A tyrosine on one of the target's helices is the landmark of this site, with a phenylalanine and two leucines of the starting binder gathered against it. The target is an antitoxin SocA-like Panacea domain-containing protein, and the binder is an 87-residue minibinder. All structures and binding effects described here are computed, and none is measured.

Target sequence: MYDVLTVADAILKIAKSKGVSLTPMQLMKLVYIAHGWSLGLRGIDLFRNRIEAWQYGPVMPDLYHATKQFGRNPIPLHMVGEGPPPVSMEDVDFLTDVFDKYGHLSGPQLSYLTHQSGTPWDTVYHPELRGVEIPDDLISSHYKDLLRGRRPMNVGA

Starting binder: QSSSDFNDLFEFILSKIQDLLDEAKSSDSSSDEDEEKFMKKFDEIFDLIEELAEIDDDDDYNERQKKVNIAIYLLFKALKLYLAKRQ

Modelled complex:
Amino acid sequence: MYDVLTVADAILKIAKSKGVSLTPMQLMKLVYIAHGWSLGLRGIDLFRNRIEAWQYGPVMPDLYHATKQFGRNPIPLHMVGEGPPPVSMEDVDFLTDVFDKYGHLSGPQLSYLTHQSGTPWDTVYHPELRGVEIPDDLISSHYKDLLRGRRPMNVGA
Amino acid sequence: QSSSDFNDLFEFILSKIQDLLDEAKSSDSSSDEDEEKFMKKFDEIFDLIEELAEIDDDDDYNERQKKVNIAIYLLFKALKLYLAKRQ
Repeated sequence: MYDVLTVADAILKIAKSKGVSLTPMQLMKLVYIAHGWSLGLRGIDLFRNRIEAWQYGPVMPDLYHATKQFGRNPIPLHMVGEGPPPVSMEDVDFLTDVFDKYGHLSGPQLSYLTHQSGTPWDTVYHPELRGVEIPDDLISSHYKDLLRGRRPMNVGA
Repeated sequence: QSSSDFNDLFEFILSKIQDLLDEAKSSDSSSDEDEEKFMKKFDEIFDLIEELAEIDDDDDYNERQKKVNIAIYLLFKALKLYLAKRQ
């Protein structure tokens, strides 16, 4: 079980190796989706940090605060450190598969996917409550349902 | 004034969403180029909604948040309609 910033750095390094820069919103949603598939496919908590339901979808506050300086702009590739992703080789392979499936989508498009009716976000989100936690059990159940062939509106998350 | 700026931007966003909804309904285009153009407009309108949500004034936080949520709902409805017609 990693810190969320370790997972984020791994995804940024995978993206950089493919010549891709990511915005903070893209990174946020990709890290969330990676955690969801880890729970659904492997039964493994990818990171330990709290996940909350915010207006635009799921957010890890620790990652938000670490990336908010970039606003809506791509995180510059030169600020992504050199060297291998700081996770196991198995997790590099797993995160690469997640990136290959979702990494072409914009932040708004990823927000759309994770904001849909019946998602873990939708289950707990209330516009008058701030920072409601999204429990791992809801996330695990949702991604296991996606595995069982529930057809997404294009790509499920 | 912040509340005037909020309402002006909100009305502009609603106009852009209506244009996008109309485009989603007029439907028969299935090219990758047309989809790319649609998604670019979707992304741009989302960016405007984020800008709307950042307007901070002392008036009626709850009313402003309701309008931001309406804009998100309508924008996502446009994308949902667009995707449904391309199945």

On binder helix 2, Phe42 rests on target Pro108 and Gln109, and Asp43 hydrogen-bonds to target Ser106 and Gln109. Binder Phe46 sits among target Met25, Tyr56, Pro108 and Ser111, while binder Glu50 and Glu54 meet target Arg72.

On binder helix 3, Asn69 hydrogen-bonds to target Gln55, and Ile72 lies against target Gln55 and Tyr56. Binder Phe76, Leu79 and Leu83 cover the landmark, target Tyr112.

Each mutant is made from, and compared with, the working design, meaning the best binder so far.

## Mutant 1: positions 43 and 80

Methionine in place of both Asp43 and Lys80 is evaluated for binding, and the prediction is strongly unfavorable. No reliable complex emerges. Methionine cannot reproduce the aspartate's hydrogen bonds to target Ser106 and Gln109, whereas the lysine only grazes the target. That makes position 43 the likelier cause, though the replacements are not separated.

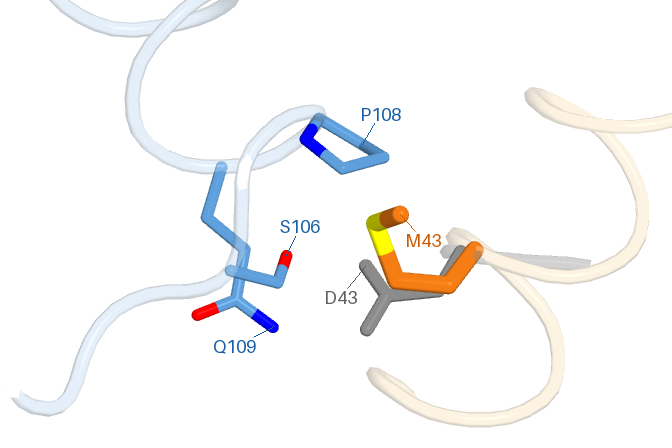
Methionine (orange) in place of Asp43 (gray), overlaid on the earlier pose, with target Ser106, Pro108 and Gln109 (blue). These views use one predicted model apiece and draw its polar contacts as dashes; the discussion ignores those that don't recur across predictions.

## Mutant 2: position 42

With leucine in place of Phe42, predicted binding gets worse. The ring lies on target Pro108 and Gln109, but leucine only brushes the proline. Binder Asp43 also loses its bond to target Gln109, and binder Phe46 its contact with target Ser111, so the ring may help seat its neighbors.

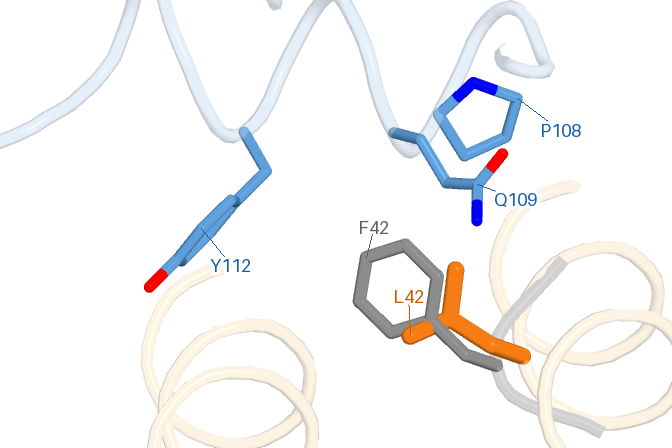
Leucine in place of Phe42, with target Pro108, Gln109 and Tyr112.

## Mutant 3: position 39

With tyrosine in place of Met39, modelled affinity appears far lower than the working design's. A glancing contact with target Gln109 becomes real packing, but binder Asp43 and Asn69 lose their hydrogen bonds to target Gln109 and Gln55, respectively. The extra bulk may nudge both helices out of position.

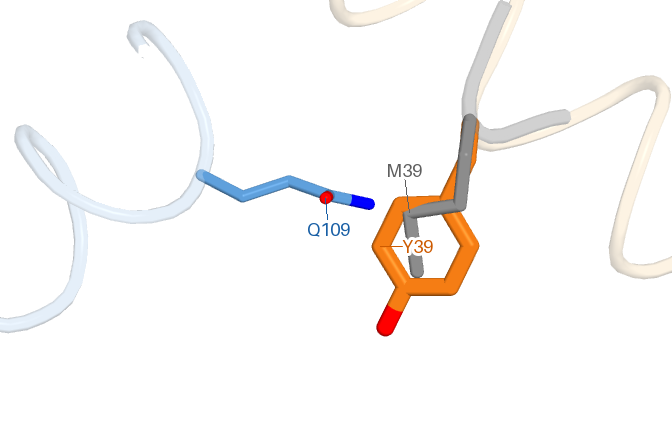
Tyrosine in place of Met39, with target Gln109.

## Mutant 4: position 76

Isoleucine in place of Phe76 makes for a much worse predicted binder. The phenylalanine spans target Ser111, Tyr112 and His115, and without it the binder cannot be placed with confidence. Hydrophobicity alone seems insufficient, since a short, branched side chain lacks the ring's reach and flat face.

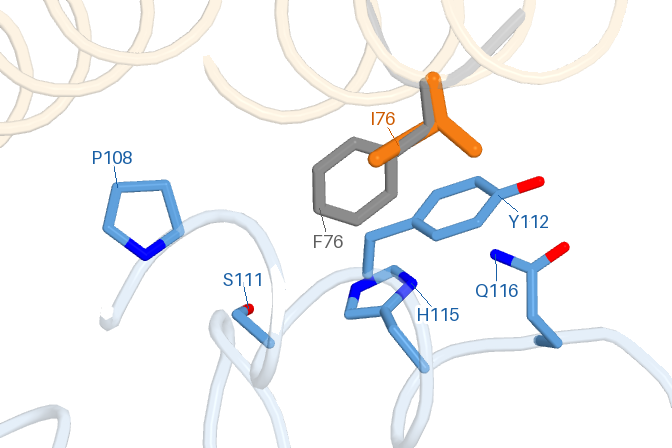
Isoleucine in place of Phe76, overlaid on the earlier pose, with target Ser111, Tyr112 and His115.

## Mutant 5: position 65

The mutant with arginine in place of Gln65 wins on predicted affinity. The glutamine hardly reaches target Gln55. Arginine hydrogen-bonds to that residue through its own backbone, and also bonds to target Tyr125 and the backbone of target Pro127. Binder Val68 now settles on target Gln55 too. A long hydrogen-bond donor apparently suits these loops, and this mutant becomes the working design.

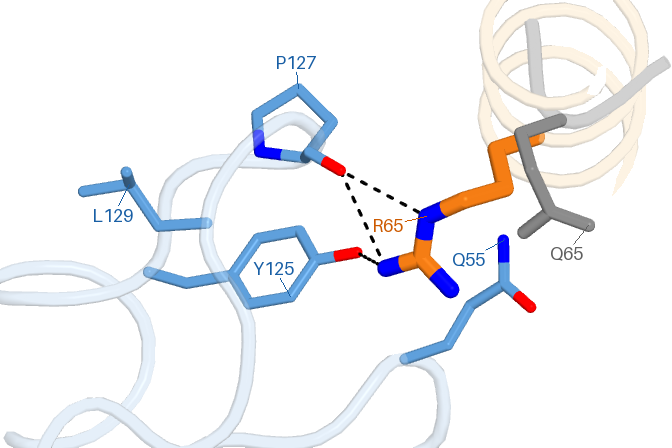
Arginine in place of Gln65, with target Gln55, Tyr125 and Pro127.

## Mutant 6: positions 69 and 72

For serine in place of Asn69 with aspartate in place of Ile72, the computed verdict on binding is strongly unfavorable. The model finds no dependable arrangement. Serine may be too short to keep the bond to target Gln55, and aspartate puts a charge where isoleucine covers target Gln55 and Tyr56. Either could be responsible.

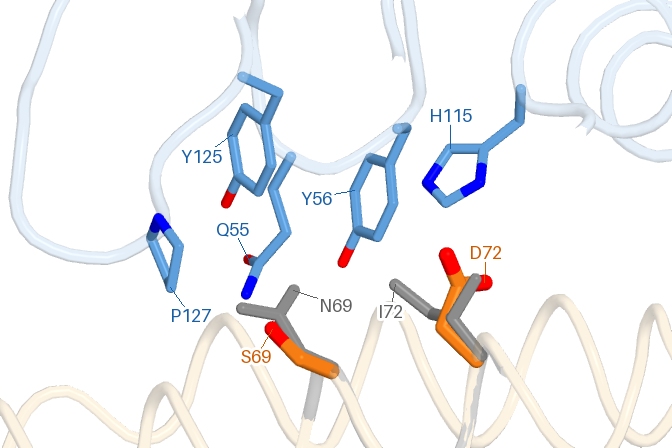
Serine in place of Asn69 and aspartate in place of Ile72, overlaid on the earlier pose, with target Gln55 and Tyr56.

## Mutant 7: position 80

When it comes to serine in place of Lys80, predicted binding gets worse. In the working design the lysine lies against target Tyr112, and serine exchanges that packing for a hydrogen bond. The bond seemingly does not repay the lost surface contact.

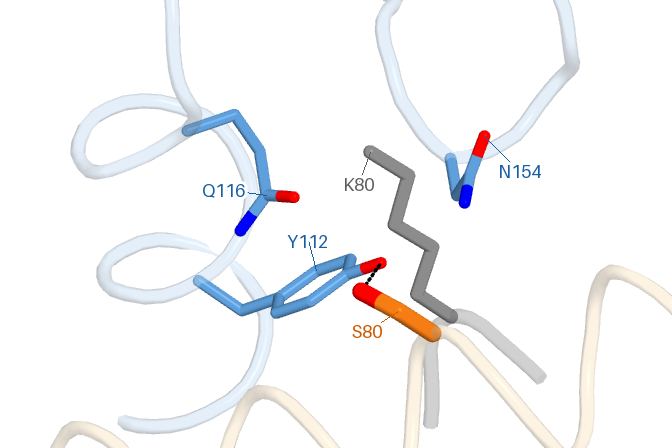
Serine in place of Lys80, with target Tyr112 and Gln116.

## Mutant 8: positions 46 and 54

With tyrosine in place of Phe46 and leucine in place of Glu54, expected affinity is far lower. No trustworthy complex is obtained. The added hydroxyl may fit poorly among target Met25, Tyr56, Pro108 and Ser111, while leucine cannot keep the salt bridge to target Arg72. Their shares of the loss are unknown.

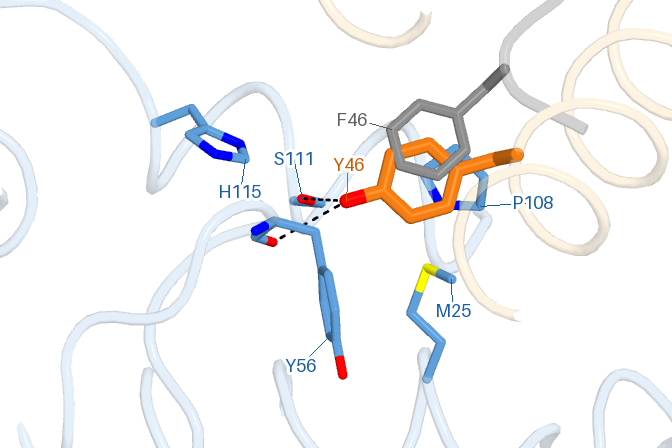
Tyrosine in place of Phe46, with target Met25, Tyr56, Pro108 and Ser111.

## Mutant 9: positions 51 and 69

Aspartate in place of both Glu51 and Asn69 makes for a better predicted binder. Position 51, previously without a lasting contact, forms a salt bridge with target Arg72. That arginine also gains a salt bridge from binder Glu50 and a backbone hydrogen bond from binder Asp47.

On helix 3, Asp69 keeps its hold on target Gln55 and adds bonding and packing with target Tyr125, while binder Lys66 comes to rest on target Glu128. The gain could come from either replacement, and both join Arg65 in the working design.

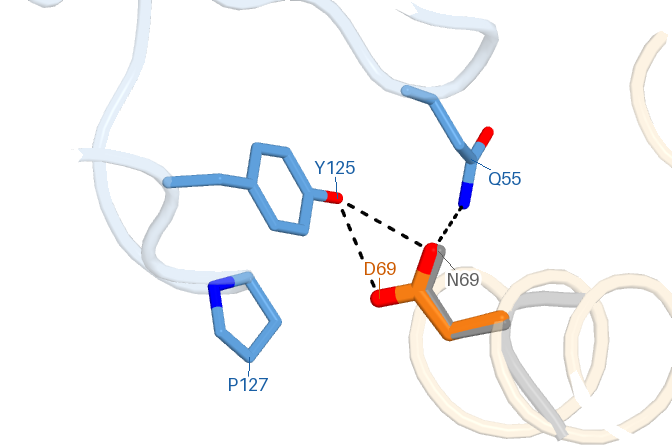
Aspartate in place of Asn69, with target Gln55, Tyr125 and Pro127.

## Mutant 10: position 42

The mutant with asparagine in place of Phe42 loses on modelled affinity. The small polar side chain gives up the packing on target Pro108 and Gln109. As with leucine, binder Asp43 loses its bond to target Gln109, which again suggests that the phenylalanine supports it.

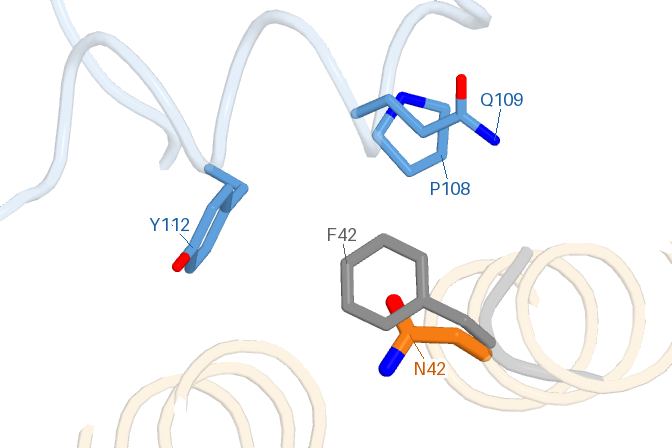
Asparagine in place of Phe42, with target Pro108, Gln109 and Tyr112.

## Mutant 11: position 3

For valine in place of Ser3, the predicted effect on binding is neutral. Neither side chain engages the target from this position on helix 1. Binder Lys66 stops packing against target Glu128, at no evident cost.

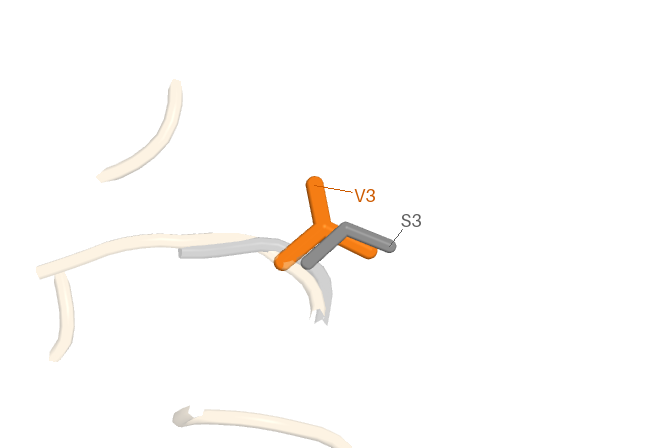
Valine in place of Ser3, with no target residue nearby.

## Mutant 12: position 61

With glutamate in place of Tyr61, computed binding stays about where it was. This helix 3 tyrosine leans on and hydrogen-bonds to target Arg130, and glutamate makes a salt bridge instead. The exchange looks even, and the working design keeps tyrosine.

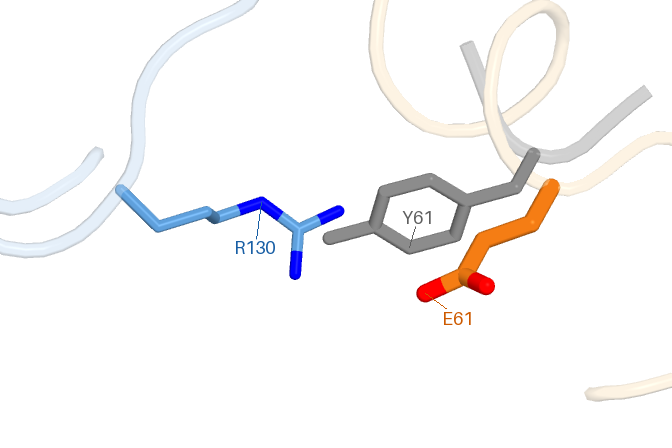
Glutamate in place of Tyr61, with target Arg130.

## Mutant 13: positions 53 and 80

With glycine in place of Ala53 and aspartate in place of Lys80, predicted affinity seems much the same. Position 53 only skims target Tyr56 either way. Aspartate hydrogen-bonds to target Tyr112 and, unlike serine, keeps the packing. Neither replacement is carried forward.

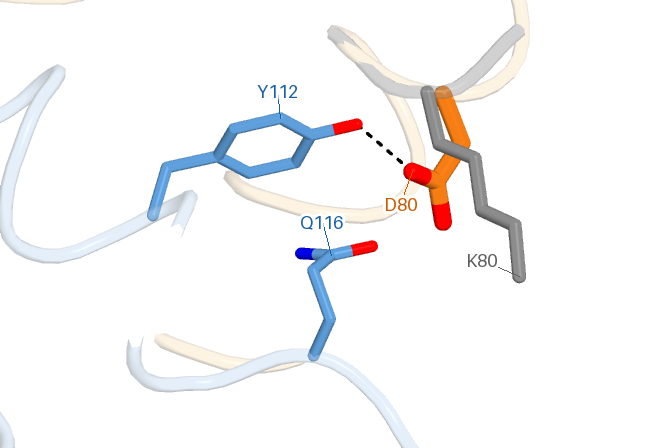
Aspartate in place of Lys80 in the double mutant, with target Tyr112 and Gln116.

## Mutant 14: position 80

Aspartate in place of Lys80, on its own, makes for an essentially unchanged binder in the prediction. It again both bonds to and lies against target Tyr112, which fits the idea that packing is what counts here. The comparison also suggests that the glycine in the previous mutant matters little. Lysine stays.

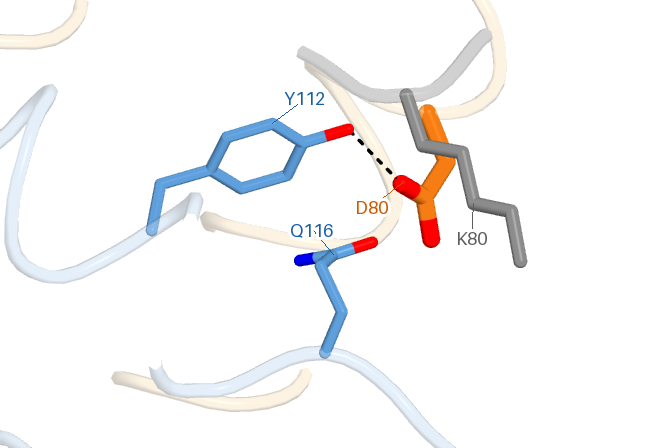
Aspartate in place of Lys80, with target Tyr112 and Gln116.

## Mutant 15: positions 42 and 43

The mutant with tryptophan in place of Phe42 and glutamate in place of Asp43 loses heavily on predicted affinity. Tryptophan keeps target Pro108 but leaves target Gln109 for Met25. Glutamate rests on the same proline, without the aspartate's bonds to target Ser106 and Gln109. Binder Phe46 loses its contact with the proline, and contacts around target Arg72 rearrange. Both replacements preserve chemical class but add size, so together they may displace helix 2.

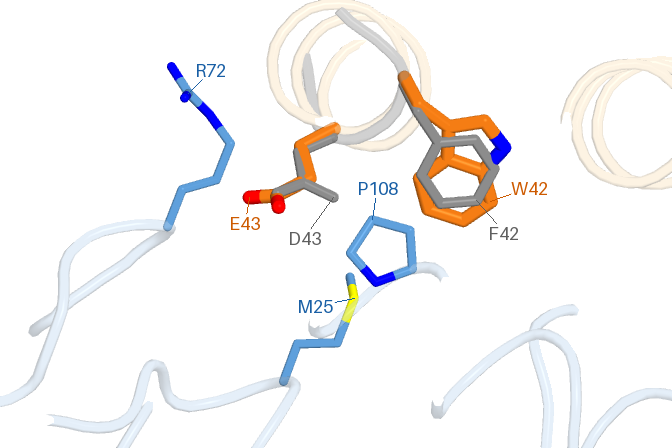
Tryptophan in place of Phe42 and glutamate in place of Asp43, with the old binder overlaid on the new pose beside target Met25, Arg72 and Pro108.

## Mutant 16: positions 46 and 66

Arginine in place of both Phe46 and Lys66 is evaluated, and the modelled effect on binding is strongly unfavorable. The binder's placement becomes uncertain. Position 66 keeps the charge that pairs with target Glu128, so suspicion falls on the new charge at 46, in a largely nonpolar patch, although this pair cannot prove it.

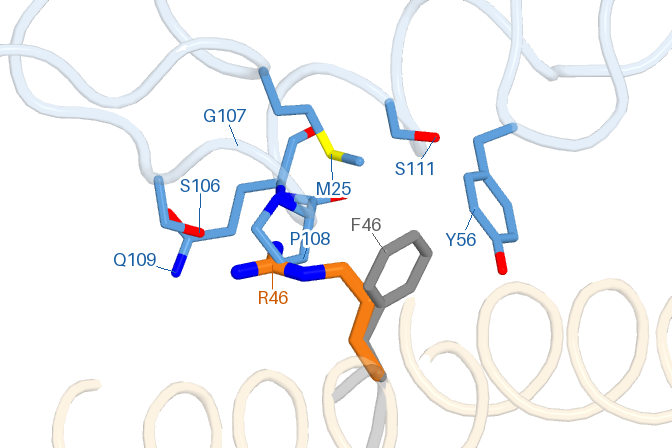
Arginine in place of Phe46, overlaid on the earlier pose, with target Met25, Tyr56, Pro108 and Ser111.

## Mutant 17: position 70

As for glutamate in place of Ile70, predicted binding holds about level. Although the position is on helix 3, neither residue has a persistent target contact, which probably explains why so large a chemical change is tolerated. It is not kept.

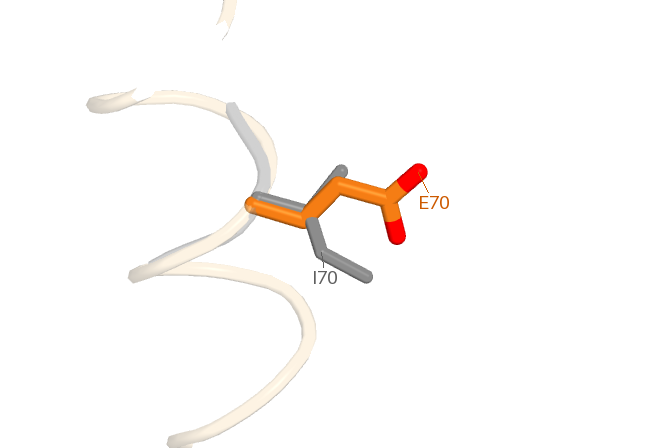
Glutamate in place of Ile70, with no target residue nearby.

## Mutant 18: position 72

With asparagine in place of Ile72, expected affinity is far lower than the working design's. Isoleucine covers target Gln55 and Tyr56, and the mutant yields no convincing complex. Asparagine is similar in size but polar, so this result, in line with the earlier aspartate, suggests that the position needs a nonpolar surface.

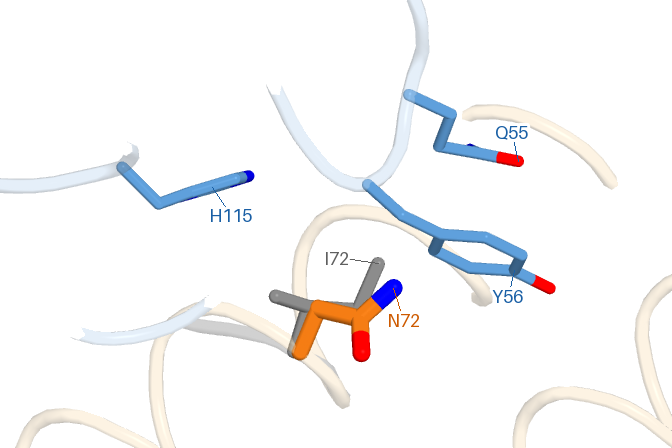
Asparagine in place of Ile72, overlaid on the earlier pose, with target Gln55, Tyr56 and His115.

## The final design

The best design overall is mutant 9, with aspartate in place of Glu51, arginine in place of Gln65 and aspartate in place of Asn69. It is predicted to bind far better than the starting binder, and its interface is modelled with confidence.

Final binder: QSSSDFNDLFEFILSKIQDLLDEAKSSDSSSDEDEEKFMKKFDEIFDLIEDLAEIDDDDDYNERRKKVDIAIYLLFKALKLYLAKRQ

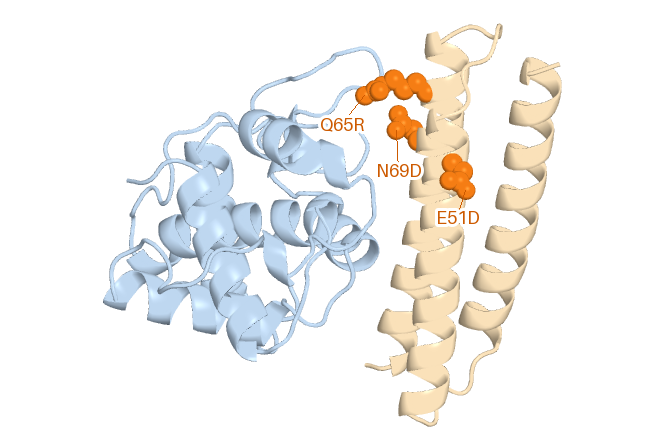
The final complex, with the target pale blue, the binder pale orange and the side chains that differ from the start as orange spheres.

## What this target wants

The predictions favor a nonpolar center on the binder: Phe42 on target Pro108 and Gln109, Ile72 on target Gln55 and Tyr56, and Phe76 across target Ser111, Tyr112 and His115. Single replacements support each of these. Binder Phe46 and the short, hydrogen-bonding Asp43 also look worth keeping, though that evidence comes from double mutants.

Around this center, the predicted gains are polar. They come from a long donor at binder position 65 reaching target Tyr125 and Pro127, and from the aspartates at binder positions 51 and 69, tested only together, which face target Arg72 and target Gln55 and Tyr125, respectively. Binder position 80 accepts lysine or aspartate, both packed against target Tyr112, and position 61 accepts tyrosine or glutamate. Positions 3 and 70, away from the interface, tolerate the replacements tried.

The predictions argue against shrinking the binder's central rings, putting polar or charged groups in its nonpolar center, and adding bulk at position 39 or at 42 and 43 together, where new packing comes at the expense of existing hydrogen bonds.